The site on this ankyrin repeat domain-containing protein, from bacteria, poses a mixed chemical problem. Exposed aromatic and aliphatic side chains lie among charged and amide groups, so a binder must cover nonpolar surface while supplying partners for the polar groups it buries. The starting design is a 71-residue minibinder that meets the site mainly through its second and third helices and its C-terminal tail. All structures and binding effects described here are computed predictions, not laboratory measurements.

Target sequence: MNDDGSLLYACVANDTDLVRERIVGATPAQLKKSTQEHGTPLHAAALCGNTAAVDLLIAAGADLEAGNFVRNNPMLACIEAGELDMARCLLERGSSPTRKGLQNRGALSLLILHSWDRDFAERLLSLGVDVNATALDKQNLLGDAAGIDNGDAIDWLLGHGIDGAFLVEALRAALWHNAVDAVTLLLDRGADLDEMFTTAKGLGKSVYHWTATGDGRKPLLRLLLARGVDFTRAPARQISVTTGTTKLSPLDYARERLEMFPDATEIAENIALIEGTGR

Starting binder sequence: DFDELLPLVQIIAKVAAKSDSEDDKLLLKVAKYLVKSYKNGGPDNKKYTPREFRIFRRYIRNFAYRHDIDI

Computed backbone of the complex, before any changes:
């Protein structure tokens, strides 16, 4: 960003002396000036970790609840970026702990997805954040943690009143995202593979086909085999797979894929594991 | 990486065009902005950082999960 003489530039440049100079007599319009890249002056100063500039902007009347391009207030933007010290600072200065941005995600969801910290999570709960609140399409926090293989967050949520009904969706998210440690943890904590499979739709019905043929899924394959999943059972009807539909068992599907792609060493290794010749 | 980004944006555009979700439409706007900023920025442009790419990928993976898209 080139210097256009604006307060926003001074914040983006992380130049506290320039912020002090340009904030004198700043209008509401100058405080609200926003770009898709940087948000408002308060977003830019916060993302630099510049506490002095943040305090100057707040004292000048900057809106702690101003939304950036994805509707995050400055505190949510800091959580998403991993700037947790500044996120704490903004929370102490009165940022809303219940603000939601893109995909209807709030502070605890963004914390789990981007910058997990137990102490900050405890603080959010103390301010009334609902651990059972859902995001877009009823996505829950346990599913968020599972989907990125965040075992510490899974354990924390299970110890802080997460709704047990969320286990099945979390297991589905973990399987879809190849989150092996999350799958292990959820199964150990009572998530039901049969219930997950029975309620699955679309590509969720072919999770074992995808496990047998997907890149980097051998650890998940070993886990599911150890848990007694039968990769030799053909589906009762046509099911969706990434290339169309199939009625083949996951094993026969993997064999078909290997015939089409003979150099797919990982698929050959997966077939051997399923057949019991490699482990 | 930009070569990974463009195919994902094309998938988002097809699905978001048929979606009633304002959040899916906003994700498409964000994606179009990132592609435009990357193309216009040249070799020394810092508008598209590893952090921003990481953040955007998580929104896309969630979109793909919600819409049953293999990416």
């Amino acid at each position: 960003m080139n210097d256009d003489g604006s307060l926003l530039y001074a914040c983006v440049a992380n130049d506290t002396d320039l912020v002090r100079e340009r904030i004198v007599g700043a209008t509401p319009a100058q405080l609200k000036k926003s770009t898709q890249e940087h948000g408002t002056p308060l977003h830019a100063a916060a993302l630099c970790g510049n506490t002095a500039a943040v305090d100057l902007l707040i004292a000048a009347g900057a809106d702690l609840e101003a939304g950036n391009f994805v509707r995050n207030n400055p505190m949510l933007a800091c959580i998403e970026a991993g700037e947790l010290d500044m996120a704490r600072c903004l929370l102490e200065r009165g940022s809303s702990p219940t603000r939601k941005g893109l995909q209807n995600r709030g502070a605890l969801s963004l914390l789990i997805l981007h910058s997990w910290d137990r102490d900050f999570a405890e603080r959010l709960l103390s301010l009334g954040v609902d651990v059972n609140a859902t995001a877009l399409d009823k996505q829950n926090l346990l599913g968020d943690a599972a989907g990125i293989d965040n075992g510490d967050a899974i354990d924390w949520l299970l110890g802080h009143g997460i709704d047990g009904a969320f286990l099945v969706e979390a297991l589905r998210a973990a399987l879809w995202h190849n989150a092996v440690d999350a799958v292990t943890l959820l199964l150990d904590r009572g998530a039901d593979l049969d219930e997950m499979f029975t309620t699955a739709k679309g590509l969720g019905k072919s999770v074992y086909h995808w496990t047998a043929t997907g890149d980097g899924r051998k650890p998940l394959l070993r886990l599911l085999l150890a848990r007694g999943v039968d990769f030799t059972r053909a589906p009762a009807r046509q099911i969706s797979v990434t290339t169309g539909t199939t009625k083949l068992s996951p094993l026969d599907y993997a064999r078909e894929r290997l015939e089409m792609f003979p150099d797919a060493t990982e698929i050959a290794e997966n077939i051997a594991l399923i057949e019991g010749t490699g482990r | 990486d930009f070569d990974e980004l463009l195919p994902l944006v094309q998938i988002i555009a097809k699905v978001a065009a048929k979606s009633d979700s304002e959040d899916d439409k906003l994700l498409l706007k964000v994606a179009k902005y990132l592609v435009k900023s990357y193309k216009n920025g040249g070799p020394d442009n810092k508008k598209y950082t590893p952090r921003e790419f990481r953040i955007f990928r998580r929104y896309i993976r969630n979109f793909a999960y919600r819409h049953d898209i293999d990416i």

## Design 1: D23E, D70P and I71T

In the prediction, D23E, D70P and I71T together seem not to matter for binding. Glu23, in helix 2, keeps the aspartate's salt bridge to target Arg71 and its hydrogen bond to the Gln103 backbone. In the tail, Pro70 adds target Leu203 to the existing Trp210 and Thr242 contacts, while neither residue at binder position 71 engages steadily. The starting design remains the current lead.

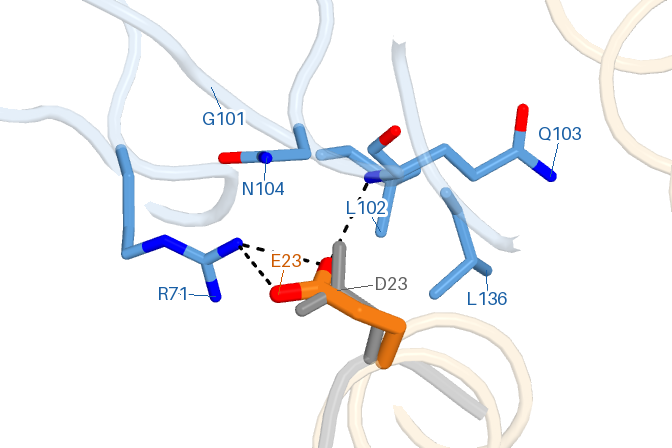
D23E near target Arg71, Leu102, Gln103 and Leu136, with the old side chain gray, the new one orange and target residues blue. These views use one predicted model apiece and draw its polar contacts as dashes; only those that persist from model to model count as bonds in the text.

## Design 2: R54N, R66K and D68N

The takeaway for R54N, R66K and D68N is that predicted binding deteriorates sharply. In the current lead, Arg54 hydrogen-bonds to target His114, Arg66 forms a salt bridge with Asp137, and Asp68 hydrogen-bonds to the Leu203 backbone. The variant cannot be placed reliably, so which of these interactions matters is unresolved.

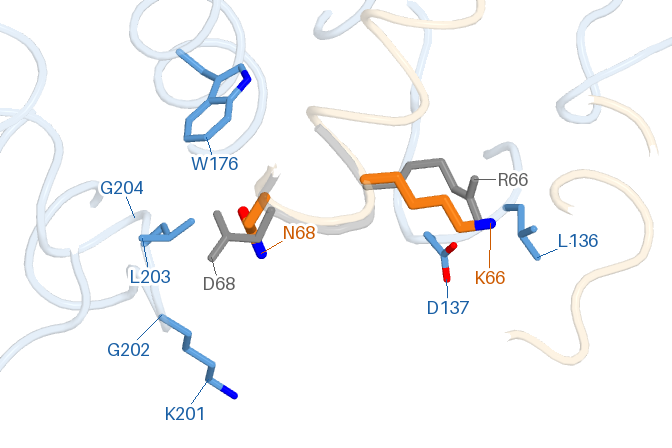
R66K and D68N with target Leu136, Asp137, Trp176 and Leu203.

## Design 3: L26F and D70N

Put simply, L26F and D70N are expected to make the binder hold less tightly. Phe26, in helix 2, touches target Arg71 and Leu102 just as leucine does. Asn70, however, gives up the aspartate's contacts with target Trp210 and Thr242, which may leave the tail less well anchored.

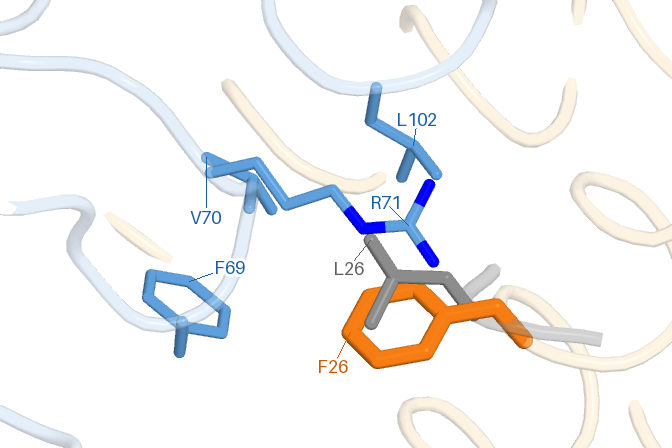
L26F beside target Phe69, Arg71 and Leu102.

## Design 4: L27D and R66Y

L27D with R66Y seems to hurt modelled binding severely, and no dependable pose emerges. Leu27 only grazes target Leu102 and Gln103, but aspartate could bring an unpaired charge near that leucine. In helix 3, tyrosine cannot reproduce the salt bridge from Arg66 to target Asp137. Either could account for the loss.

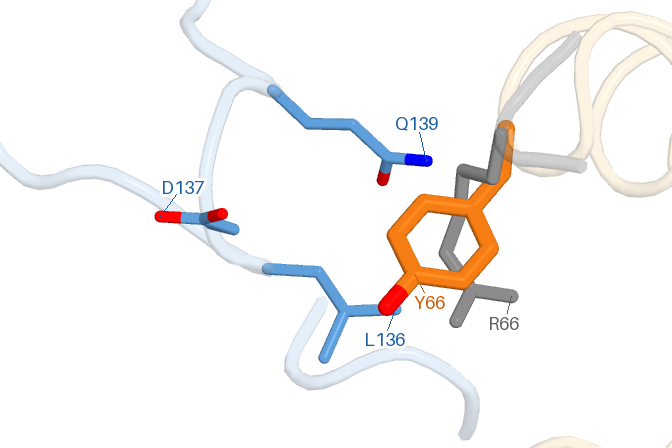
R66Y with target Leu136, Asp137 and Gln139.

## Design 5: Y33A, N62P and R66A

For Y33A, N62P and R66A, the predicted result is much weaker binding, with an uncertain pose. The alanines remove the Tyr33 ring from target Gln36, Glu37 and Phe69, and the Arg66 charge from Asp137. Proline removes the amide through which Asn62 hydrogen-bonds to target Gln103 and Gln139, and may also distort helix 3.

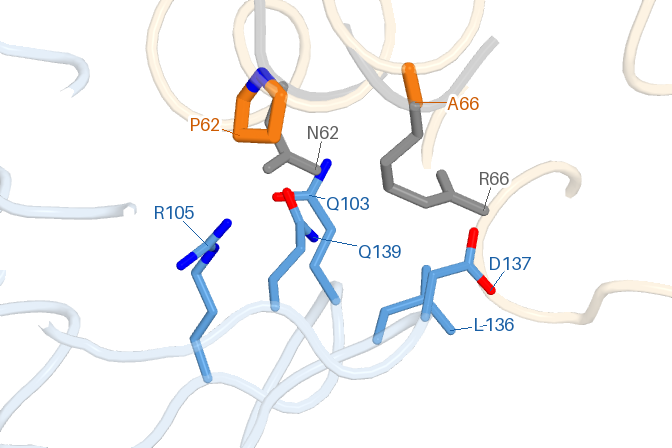
N62P and R66A, laid onto the earlier design's pose, near target Gln103, Asp137 and Gln139.

## Design 6: N62G and D68Y

N62G and D68Y are predicted to loosen the binder's grip greatly. Gly62 loses the asparagine's hydrogen bonds, and glycine tends to destabilize helices. Tyr68 lies against target Trp176, Leu203 and Gly204 but lacks the aspartate's bond to the Leu203 backbone. The added aromatic surface apparently does not compensate.

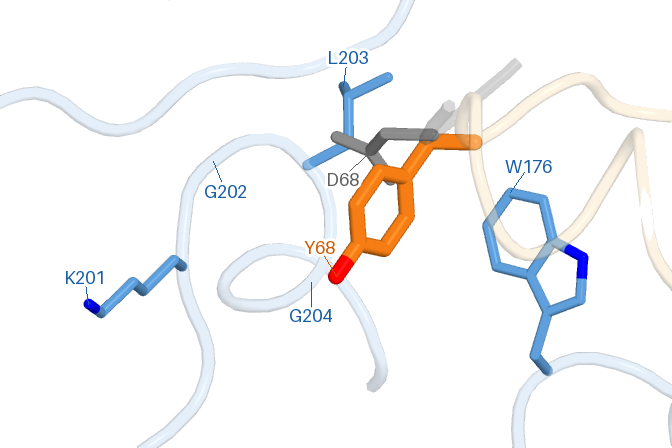
D68Y among target Trp176, Leu203 and Gly204.

## Design 7: V30A, Y59R and N62M

V30A, Y59R and N62M appear to make little difference to computed binding. Ala30 loses the valine's contact with target Phe69. In helix 3, Arg59 replaces the tyrosine's hydrogen bond to target Glu80 with a salt bridge, while Met62 trades hydrogen bonds for packing against Arg105 and Leu113. Gains and losses may cancel, and the current lead is unchanged.

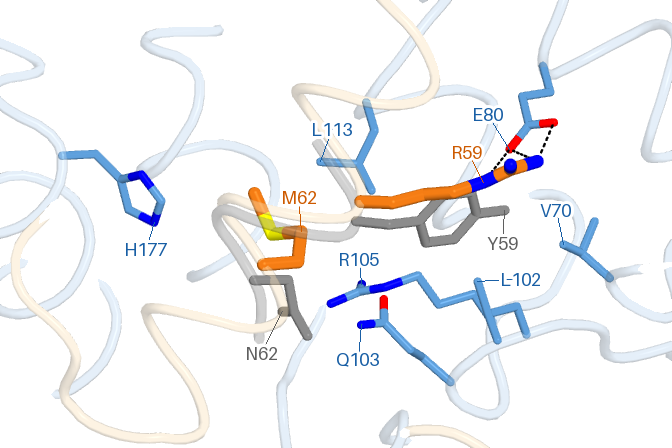
Y59R and N62M with target Glu80, Leu102, Arg105 and Leu113.

## Design 8: I55L, R61K and R66Y

The upshot of I55L, R61K and R66Y is a steep fall in predicted binding. In the current lead, Ile55 rests against target Glu80 and His114, and Arg61 hydrogen-bonds to His177. No credible pose is available for comparison. The first two substitutions are conservative, so suspicion falls on the loss of Arg66, although it is not isolated.

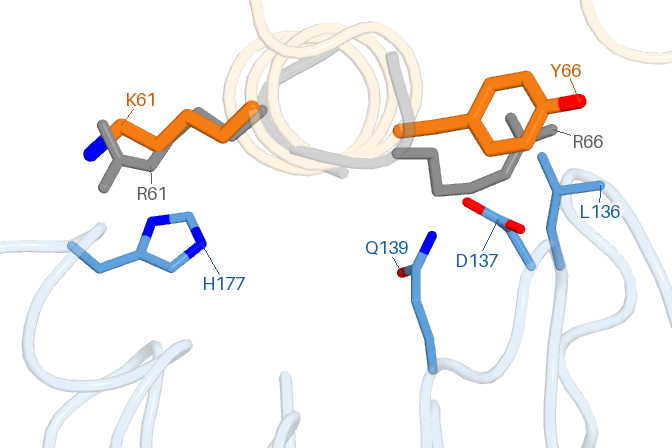
R66Y and R61K near target Asp137, Gln139 and His177.

## Design 9: L26F and D70L

With L26F and D70L, the binder is expected to hold about as tightly as the current lead, which stays. Phe26 now also reaches target Phe69, and Leu70 adds Trp176 to the Trp210 and Thr242 contacts. Design 3 differs only in having asparagine at binder position 70, so leucine appears the better fit, plausibly because it covers the target's indole rings.

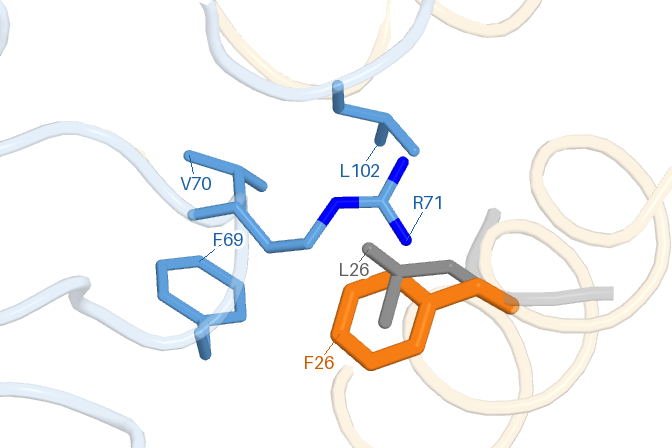
L26F with target Phe69, Val70, Arg71 and Leu102.

## Design 10: L26W and D70M

L26W together with D70M seems to help predicted binding. Trp26 retains the leucine's contacts with target Arg71 and Leu102, adds Phe69 and hydrogen-bonds to the Phe69 backbone. Its indole offers an NH donor that leucine and phenylalanine lack. Flexible, nonpolar Met70 adds target Trp176 to the aspartate's contacts. Either substitution may supply the gain, and both carry forward in the new current lead.

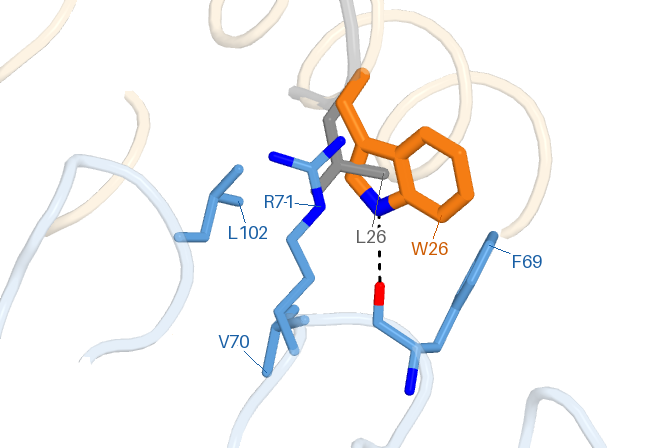
L26W against target Phe69, Arg71 and Leu102.

## Design 11: R58Y and I69L

The takeaway for R58Y and I69L is a large decline in modelled binding. Tyr58, in helix 3, loses the arginine's hydrogen bond to the target Leu113 backbone and its contact with His114, bonding to Asp144 instead. Binder position 69 stays peripheral. The pose shifts, and Trp26 loses its bond to the target Phe69 backbone, suggesting that the rigid ring fits only at a cost elsewhere.

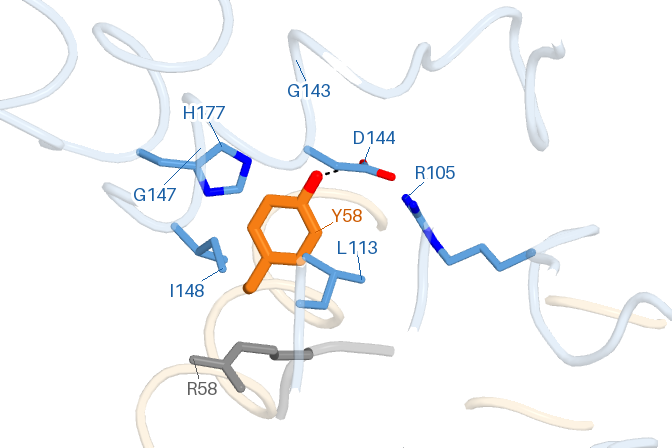
R58Y with target Leu113, Asp144, Ile148 and His177.

## Design 12: D23N, Y65F and M70P

In short, D23N, Y65F and M70P are predicted to make the binder hold far less tightly. Neutral Asn23 keeps the hydrogen bond to the target Gln103 backbone but loses the salt bridge to Arg71. Phe65 adds contacts with target Arg172 and His177, yet lacks the hydroxyl that can bond to Glu169, as in the starting design. Pro70 loses target Trp176. The missing polar groups are plausible causes, but neither is tested separately.

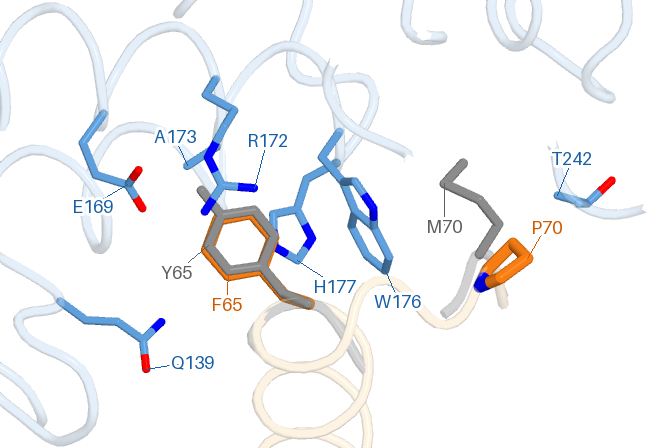
Y65F and M70P near target Glu169, Arg172, Trp176 and Thr242.

## Design 13: L34V, R61K and M70P

L34V, R61K and M70P appear to strengthen computed binding. Binder position 34 has no steady target contact before or after, and Lys61 loses the arginine's hydrogen bond to target His177. Pro70 exchanges target Trp176 for Leu203, keeps Trp210 and Thr242, and may stiffen the tail. Because proline also occurs in designs 1 and 12, the contacts alone do not explain the gain. All three substitutions join the current lead.

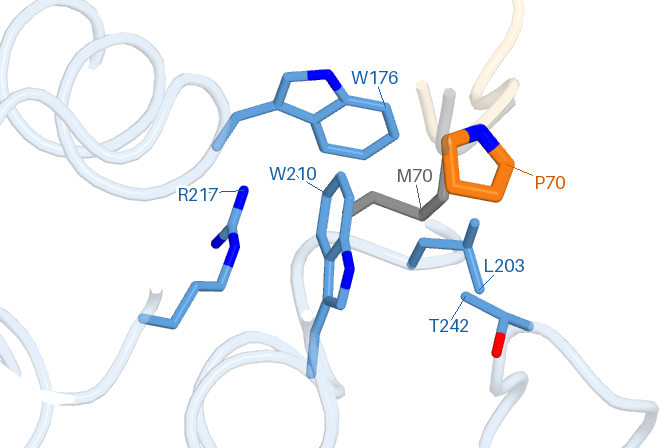
M70P among target Trp176, Leu203, Trp210 and Thr242.

## Design 14: W26I and R66K

For W26I and R66K, the outcome is weaker predicted binding. Ile26 keeps only target Leu102, losing Arg71 and both the packing and backbone hydrogen bond at Phe69. Lys66 still touches target Leu136 but loses Gln139 and the Asp137 salt bridge. Positive charge alone therefore does not seem to preserve that pairing, which may need arginine's reach and broad guanidinium group.

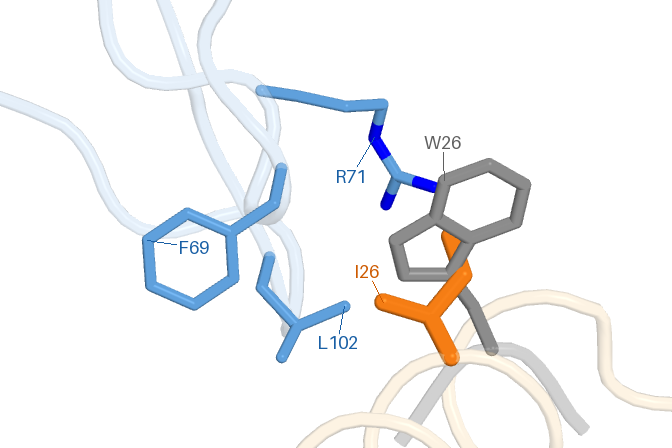
W26I beside target Phe69, Arg71 and Leu102.

## Design 15: D23E and Y59R

D23E and Y59R are expected to weaken the binder's hold drastically, and the pose is unreliable. In the current lead, Asp23 bonds to the target Gln103 backbone, while Tyr59 spans Val70, Glu80, Leu102 and Gln103 and hydrogen-bonds to Glu80. Each substitution is tolerated in an earlier design (1 and 7), so their effect probably depends on the surrounding sequence.

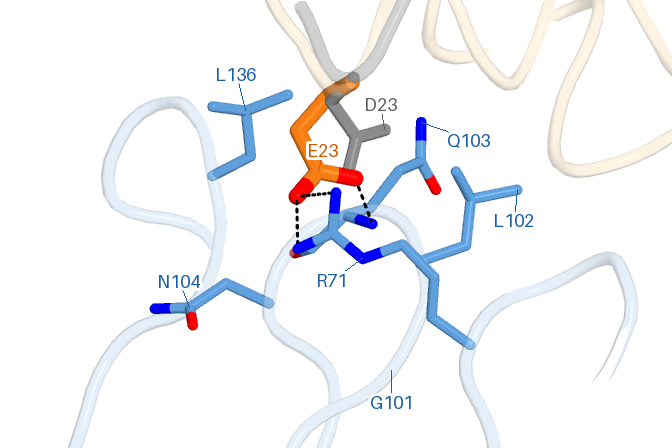
D23E with target Arg71, Gln103 and Leu136.

## Design 16: D23E and I71T

D23E and I71T seem to leave predicted binding essentially unchanged. Glu23 forms a salt bridge with target Arg71 that Asp23 lacks in the current lead, but loses Leu102. Thr71 gives up only a faint contact with target Trp210. The current lead stands, and the tolerance of Glu23 here points to Y59R as the likelier liability in design 15.

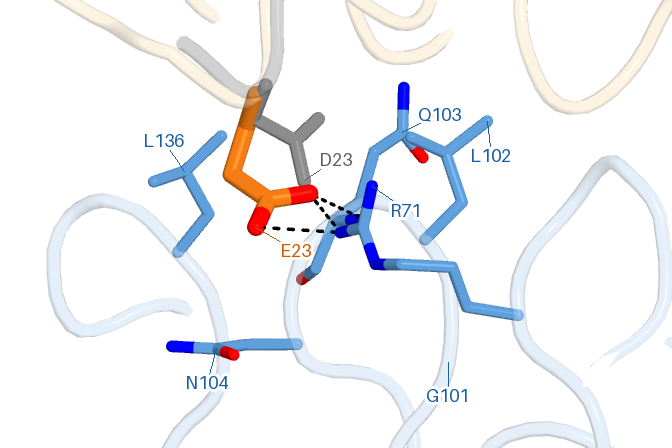
D23E alongside target Arg71, Leu102 and Gln103.

## What the target wants

Design 13 is the best overall, with a confidently modelled interface and stronger predicted binding than the start. It carries L26W, L34V, R61K and D70P.

Final binder sequence: DFDELLPLVQIIAKVAAKSDSEDDKWLLKVAKYVVKSYKNGGPDNKKYTPREFRIFRRYIKNFAYRHDIPI

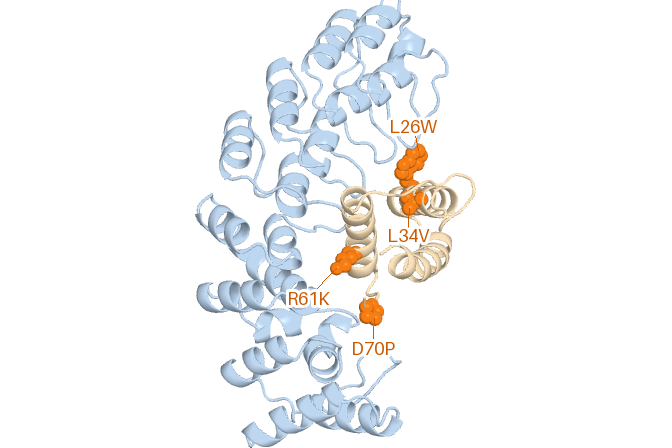
The whole final complex, with the target pale blue, the binder pale orange and side chains that differ from the start as orange spheres.

Because substitutions always come in groups, the preferences at single positions are inferences. In helix 2, the predictions favor an acidic residue at position 23, near target Arg71 and Gln103, and tryptophan at 26, which covers target Phe69 and Leu102 while donating a hydrogen bond. Val30 and Tyr33 complete the cover of target Phe69.

In helix 3, they favor Arg58 against target Leu113 and His114, Tyr59 at Glu80, Tyr65 between Glu169 and Trp176, and Arg66 paired with Asp137. Every design that replaces Arg66 is predicted to bind more weakly. Position 62 suits asparagine and can accommodate methionine. In the tail, they favor Asp68 at the target Leu203 backbone and a nonpolar residue at 70, such as proline or methionine, against Trp210 and Thr242.

The predictions argue against glycine or proline at binder position 62, asparagine at 70, and tyrosine in place of Arg58, Arg66 or Asp68. Overall, they favor adding nonpolar contact while keeping partners for the target's carboxylates and exposed backbone.